# Designing a Helical Minibinder for a Bacterial MmcQ/YjbR Protein

The site on this bacterial MmcQ/YjbR family DNA-binding protein poses a problem of mixed chemistry. Methionine, valine and tyrosine side chains form a largely nonpolar patch, while lysines, arginines, histidines and exposed backbone groups lie around it. A binder has to cover the patch without burying a charge or depriving a polar group of its partner.

Target sequence: MAHRSFKTVESIGHTLTDVEVTTTWGQPTLKVRGKMFVCIASHKSAEPNTLVVMMDFADRDALVEDDPGTYYLKEHYLNYPCVLVRLSRVRADALRDLITGAHRFVSAQRRTSSGGRRRGVARQPRAR

Starting sequence of the 64-residue binder: GMSPEEIFKEFLEEAKKEKKEKGLSNKEAYIYLDKLIEKYSKNKEEFEDLAFFQIKFEDELVLN

All structures and changes in binding described here are computed, and none has been measured. Each candidate is made from the baseline, the best design so far, and its edits are carried forward only if it ranks better. Edits always belong to the binder, and the partners listed for a binder residue belong to the target.

## 1. I31E, N43Y and F52L

In the starting binder, Ile31 of helix 2 rests against Arg33, and Asn43, in a loop, grazes Trp25. Phe52 of helix 3 sits among the target's Met36, Val52, Met54, Tyr77, Tyr80 and Cys82. The candidate ranks far worse, and no reliable bound structure emerges. Removing nonpolar surface at positions 31 and 52 may contribute, but the edits cannot be separated.

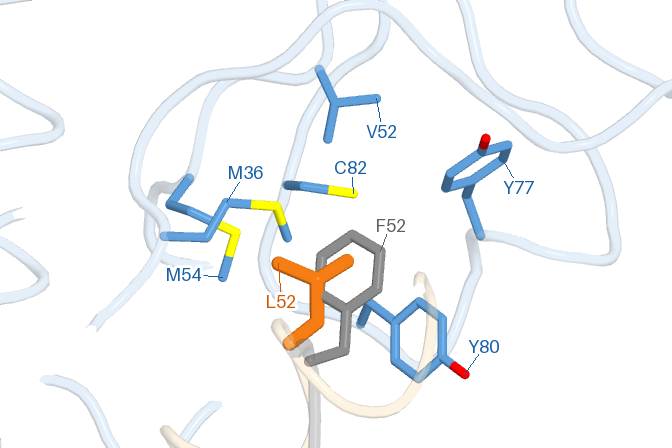
F52L laid onto the baseline pose, with the old side chain gray, the new one orange, and target Met36, Met54, Tyr77 and Tyr80 among the residues in blue. Each close-up shows one of several predicted models, with close polar atoms joined by dashes; the discussion ignores those that don't recur across predictions.

## 2. D34K, E38Q and E58L

These edits replace acidic binder residues. On helix 2, Asp34 forms a salt bridge with Lys31 while lying near the like-charged Glu20, and Glu38 hydrogen-bonds to Thr24. On helix 3, Glu58 pairs with Lys35 and touches Gln109. Predicted binding is much weaker, and the binder's placement is uncertain. A more positive face is plausibly a poor match for the target's lysines.

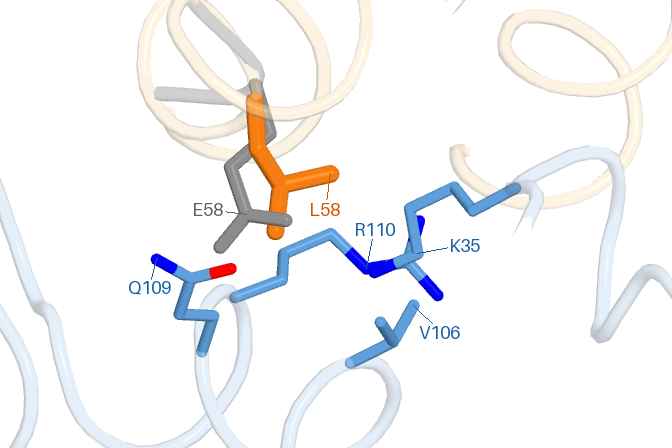
E58L superimposed on the baseline pose, near target Lys35, Val106, Gln109 and Arg110.

## 3. E58A

This edit trims binder Glu58 to a methyl side chain, removing the groups that meet Lys35 and Gln109. The calculation strongly disfavors it and yields no dependable pose. In this particular sequence the salt bridge may help position helix 3, although there are no new contacts against which to check that inference.

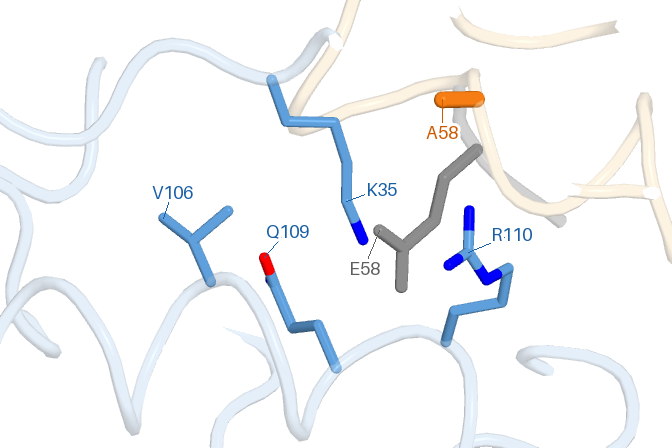
E58A overlaid on the baseline pose, beside target Lys35 and Gln109.

## 4. F47Y and F52K

Both edits fall on helix 3, where Phe47 lies against Thr24 and Trp25 and Phe52 covers the nonpolar patch. Predicted affinity is lower. The new Tyr47 keeps Thr24, leaves Trp25 and hydrogen-bonds to Lys31. Lys52 retains only Tyr77 and Tyr80. A charged amine is ill suited to a methionine-rich surface, which probably explains part of the loss, though hydrogen bonds from binder Ser41 and Glu45 also disappear.

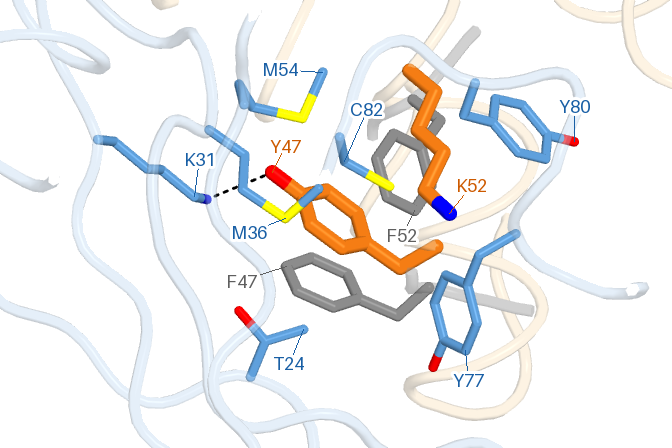
F52K and F47Y with target Thr24, Lys31, Met36, Met54, Tyr77 and Tyr80.

## 5. A51E and I55S

Binder Ala51 and Ile55, a turn apart on helix 3, touch Met36 and Met54 respectively. Replacing them is expected to hurt greatly, and the complex cannot be modelled with confidence. A carboxylate and a hydroxyl would presumably have to shed water beside the methionines while gaining little in return.

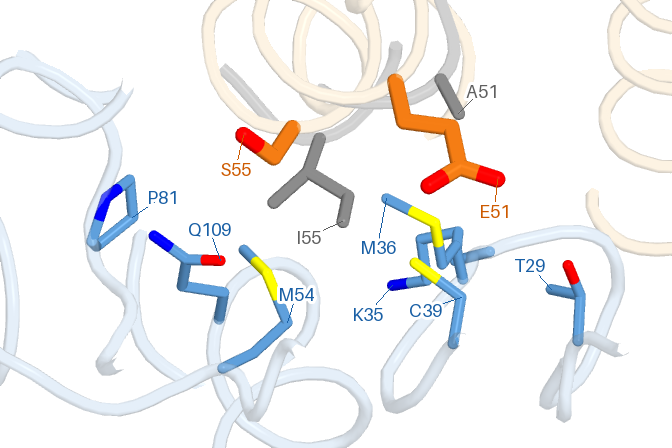
A51E and I55S placed on the baseline pose, near target Met36, Cys39, Met54 and Pro81.

## 6. K44S and Q54H

The binder's Lys44, at the start of helix 3, lies along Trp25, Gln27 and Ser42, whereas Gln54 only brushes Gly34. This candidate ranks much worse and has no trustworthy pose. Serine cannot supply the long aliphatic stem of lysine, which is one possible cause, but the histidine may also contribute.

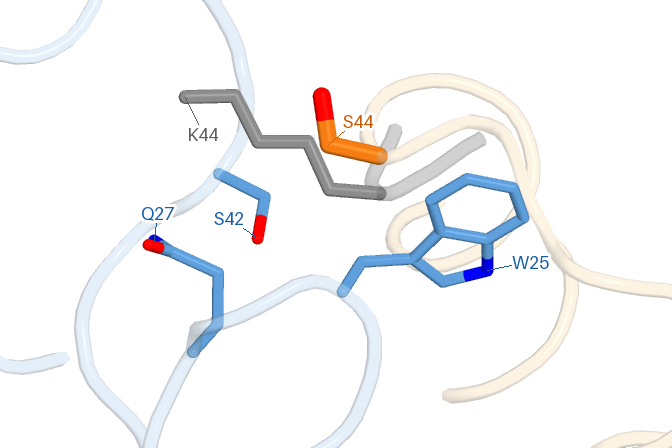
K44S on the baseline pose, with target Trp25, Gln27 and Ser42.

## 7. Y30W and F52Y

Here the binder's aromatic residues grow: Tyr30, which touches Lys35 from helix 2, becomes tryptophan, and Phe52 gains a hydroxyl at the nonpolar patch. Predicted affinity is far lower, with no well-defined binding mode. Crowding or burial of an unpaired hydroxyl could be responsible, and neither edit is tested alone.

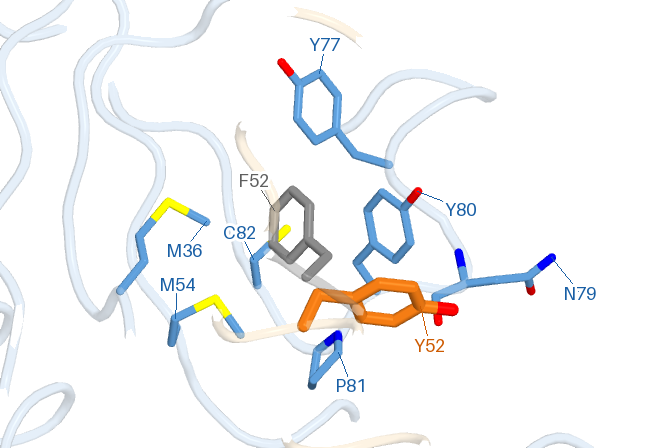
F52Y laid onto the baseline pose, among target Met36, Met54, Tyr77, Tyr80 and Cys82.

## 8. F47A and E58A

Alanine replaces both binder Phe47, the neighbor of Thr24 and Trp25, and Glu58, the partner of Lys35. The calculation favors the pair, and both edits enter the baseline. Ala47 still touches Trp25, while Ala58 scarcely reaches Gly34 and Lys35. Binder Tyr30 moves from Lys35 to Arg33 and Gly34, making a hydrogen bond to the Arg33 backbone.

Since E58A alone is strongly disfavored, F47A accounts for the difference between these candidates. Removing the ring may let the helices settle in a way that does not need the Glu58 salt bridge.

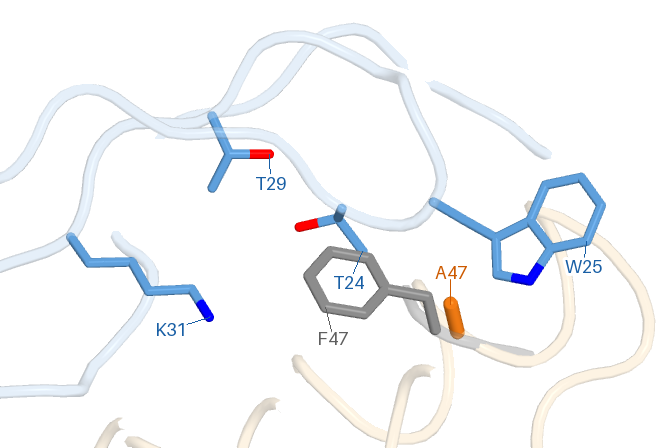
F47A beside target Thr24, Trp25, Thr29 and Lys31.

## 9. D34Q and E45Q

Binder Asp34 pairs with Lys31 near Glu20, and Glu45 touches His43 and hydrogen-bonds to the backbone of target Lys44. With neutral amides at both positions, predicted binding is far weaker and the pose is unresolved. Any relief of repulsion from Glu20 seems to be outweighed by the loss of one or both carboxylates.

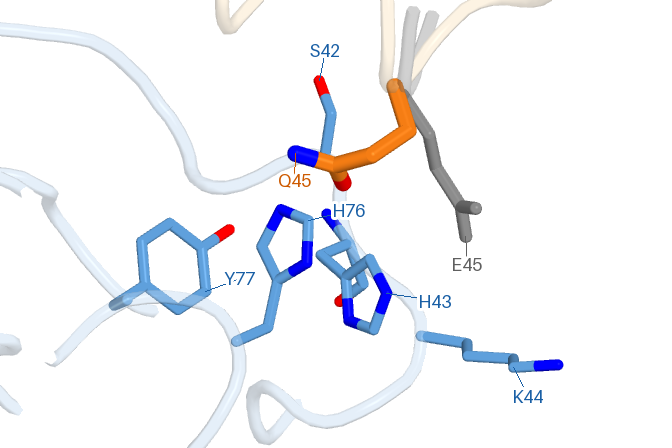
E45Q superimposed on the baseline pose, near target Ser42, His43 and Lys44.

## 10. S41A and D59L

In the baseline, the binder's loop residue Ser41 makes only glancing contact with Trp25, and Asp59 of helix 3 forms a salt bridge with Lys35. The candidate ranks far worse. Ala41 rests on Trp25, but Leu59 lies against Arg110 and Arg111. Binder Gln54 also loses Lys35 and its hydrogen bond to Met36, and Ile55 loses Phe105. This pattern suggests that the charge pair helps hold this end of the helix in place.

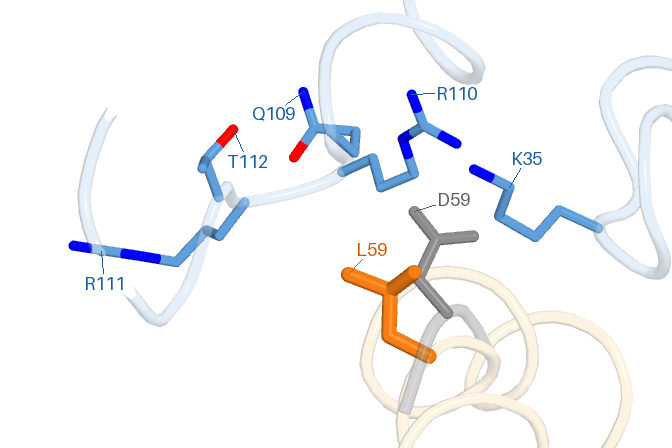
D59L with target Lys35, Gln109, Arg110 and Arg111.

## 11. E45H, D49H and Q54D

All of these helix 3 residues make hydrogen bonds: Glu45 to the backbone of target Lys44, Asp49 to His76 and Tyr80, and Gln54 to the backbone of Met36. The combination is strongly disfavored by the calculation, leaving no credible pose. Histidine is probably a poor substitute for a carboxylate, and aspartate lacks both the reach and the donor group of glutamine.

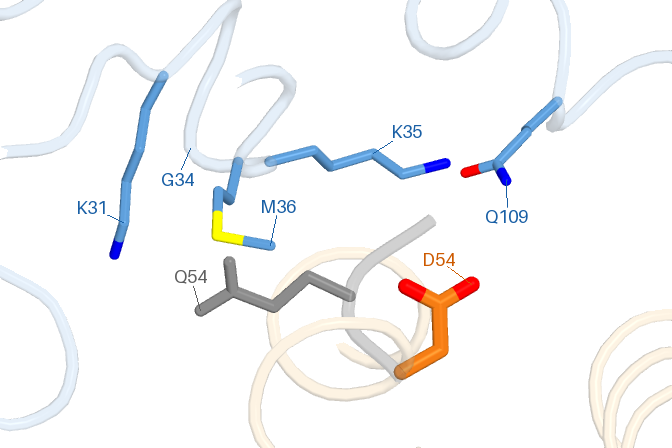
Q54D near target Lys31, Gly34, Lys35 and Met36.

## 12. A47F and I55S

Binder Ala47, next to Trp25, regains its ring, while serine replaces Ile55, which now contacts Met54, Phe105 and Val106. Predicted affinity is lower. Phe47 again meets Thr24 and Trp25, and Ser55 exchanges the nonpolar contacts for a hydrogen bond to the Met36 backbone. That bond may not repay the lost burial, although the restored ring could carry its own cost.

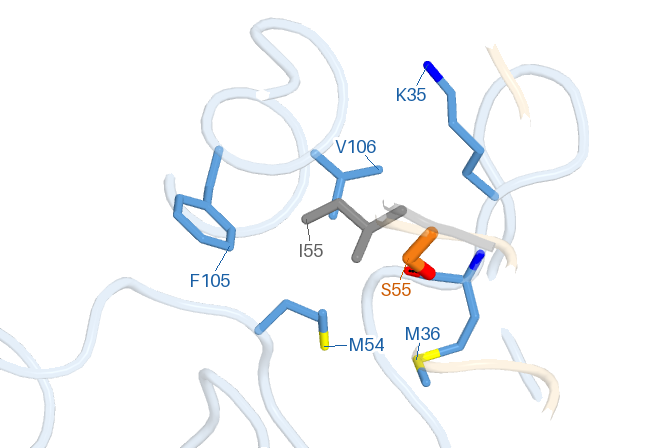
I55S among target Met36, Met54, Phe105 and Val106.

## 13. D49A, I55N and E60L

On helix 3, Asp49 bonds to His76 and Tyr80, Ile55 sits against Met54, Phe105 and Val106, and Glu60 has no lasting partner. Together the edits are expected to hurt substantially. The binder shifts, with Ala49 only skimming Tyr80 and Leu60 just reaching Arg111. Asn55 lies against Lys35 and Met36 and bonds to the latter's backbone. Losing a polar and a nonpolar anchor together is the likely cause.

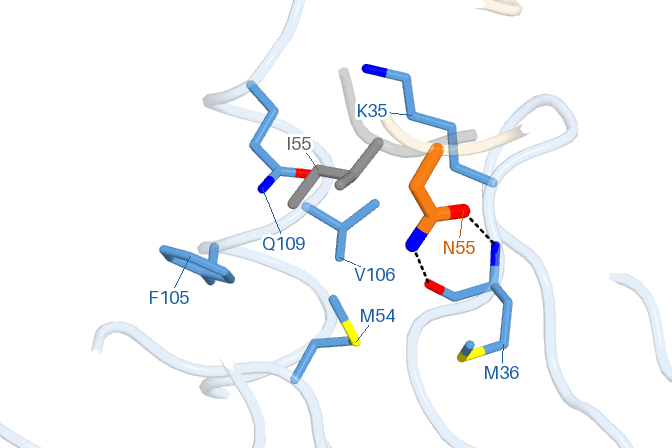
I55N with target Lys35, Met36, Met54, Phe105 and Val106.

## 14. V62A

Binder Val62 lies near the end of helix 3 and makes no persistent contact with the target. Predicted binding is stronger with alanine, so V62A joins the baseline. Ala62 likewise has no steady partner, and binder Tyr30 loses its hydrogen bond to Arg33, so the contacts do not explain the gain. Alanine's greater helix propensity is one possible reason.

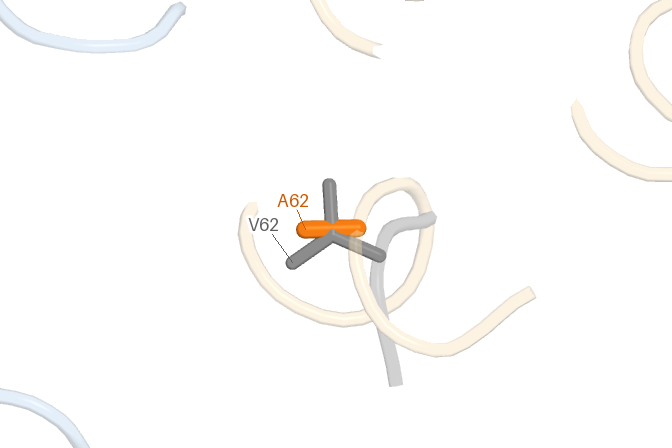
V62A, with no target residue close enough to be drawn.

## 15. Y30D and Q54G

Binder Tyr30 leans on Arg33 and Gly34, while Gln54 touches Gly34 and Lys35 and bonds to the Met36 backbone. The candidate ranks far worse and cannot be placed reliably. Both edits remove side-chain bulk facing the same stretch of the target, and glycine may additionally loosen helix 3.

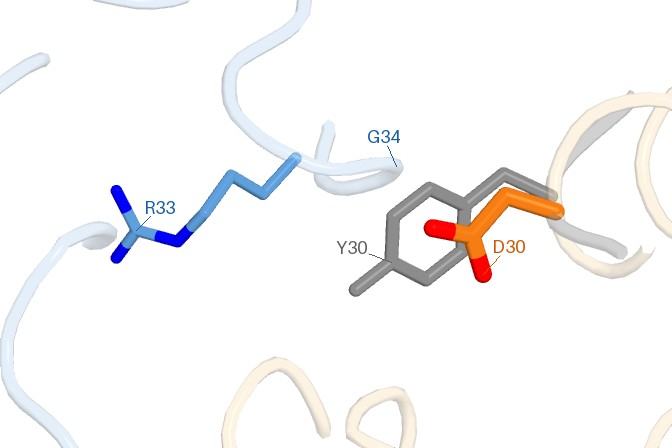
Y30D overlaid on the baseline pose, next to target Arg33 and Gly34.

## 16. F52I

A smaller, branched side chain replaces binder Phe52, which spans the target's Met36, Val52, Met54, Tyr77, Tyr80 and Cys82. The calculation disfavors this edit. Ile52 reaches only Met54 and Tyr80, and binder Asp34 and Gln54 gain contacts with Lys31. With these neighbors, isoleucine appears to have suitable chemistry but to cover too little of the patch.

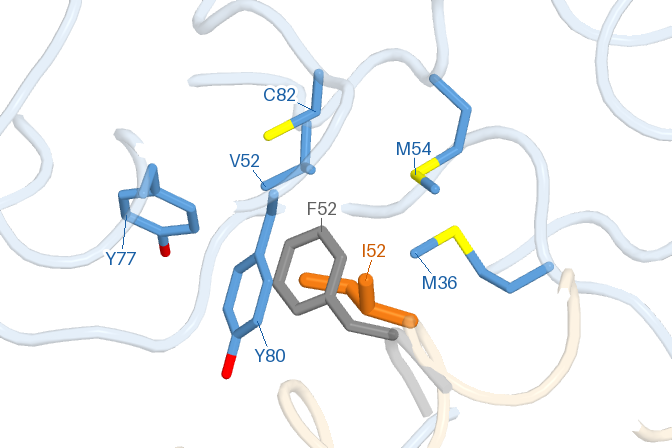
F52I among target Met36, Val52, Met54, Tyr77, Tyr80 and Cys82.

## 17. Y30D, F52I and I55V

This candidate shrinks binder Tyr30 beside Arg33 and Gly34, Phe52 on the nonpolar patch, and Ile55 against Met54, Phe105 and Val106. Predicted affinity is higher, and all three edits pass into the baseline. Asp30 forms a salt bridge with Lys35. Ile52 contacts Met36 as well as Met54 and Tyr80, while Val55 keeps Met54 and Val106.

F52I is disfavored alone, as is Y30D alongside Q54G, so context matters. The shorter valine may allow isoleucine to approach the target's Met36, or the new salt bridge may outweigh the lost packing. No candidate distinguishes these explanations.

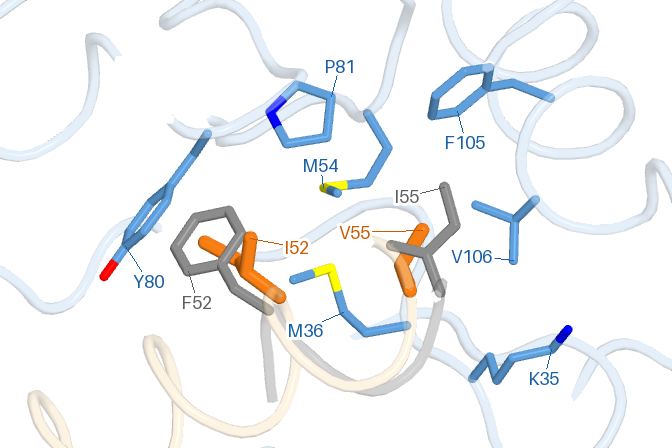
F52I and I55V with target Met36, Met54, Tyr80, Phe105 and Val106.

## 18. E45W

Binder Glu45 lies against His43 and accepts a hydrogen bond from the backbone of target Lys44. With tryptophan there, predicted binding is much weaker and no convincing pose remains. The bulky indole cannot accept that bond as a carboxylate does. A preference for an acid here would also fit the glutamine and histidine candidates, although those carry other edits.

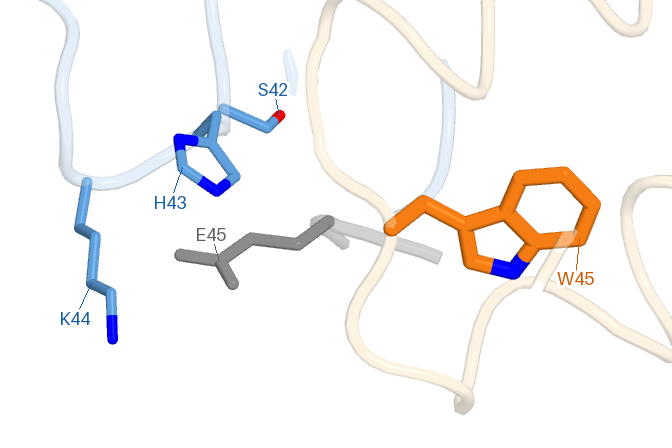
E45W placed on the baseline pose, beside target Ser42, His43 and Lys44.

## 19. S41A, Q54G and D59Q

Binder Ser41 now touches Trp25 and bonds to it through its own backbone, Gln54 rests on Lys35, and Asp59 meets Arg110 and Ser113. The result ranks far worse. Ala41 keeps contact with Trp25 without the hydrogen bond, Gly54 has no steady partner, and Gln59 only grazes Val106, Gln109 and Arg110. Binder Asp30 also gives up its salt bridge with Lys35 and lies against Arg33. Disengagement from Lys35 is a plausible cause, though it cannot be assigned to a single edit.

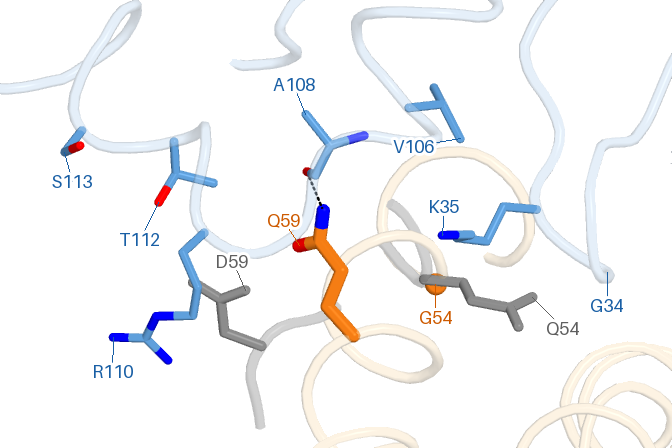
D59Q and Q54G near target Gly34, Lys35, Val106, Arg110 and Ser113.

## The final design and the demands of the site

The best design is candidate 17, which carries Y30D, F47A, F52I, I55V, E58A and V62A. It ranks far better than the starting binder, and its interface is predicted with confidence.

Final sequence: GMSPEEIFKEFLEEAKKEKKEKGLSNKEADIYLDKLIEKYSKNKEEAEDLAIFQVKFADELALN

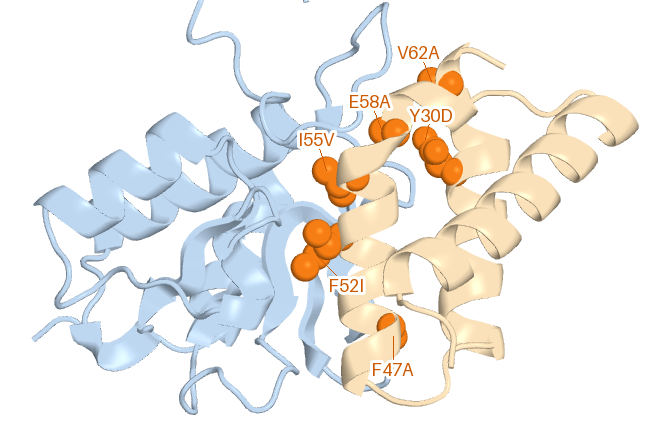
The final complex, with the target pale blue, the binder pale orange and the side chains that differ from the start shown as orange spheres.

The predictions favor a nonpolar stripe on binder helix 3, in which Ala51, Ile52 and Val55 cover the target's Met36, Met54, Tyr80 and Val106. Every candidate that puts a polar or charged group in this stripe ranks worse. Side-chain sizes are best judged in combination, since isoleucine at position 52 and alanine at position 58 are each favored only with accompanying edits. Alanine is also favored at position 47, beside target Trp25, and at position 62, away from the interface.

Around the stripe, the calculation favors acidic binder residues with specific partners: Asp30 with Lys35, Asp34 with Lys31, Glu38 with the Trp25 backbone, Glu45 with the Lys44 backbone, and Asp49 with His76 and Tyr80. Binder Glu48 bonds to Ser42 and Tyr77 in the model but is never varied. The favored designs also keep the binder's Ser41, Lys44, Gln54 and Asp59, although the evidence for these comes from combined edits. By these predictions, the changes to avoid are polar groups facing the methionines, glycine at position 54, and removal of the paired carboxylates, most clearly that of Glu45.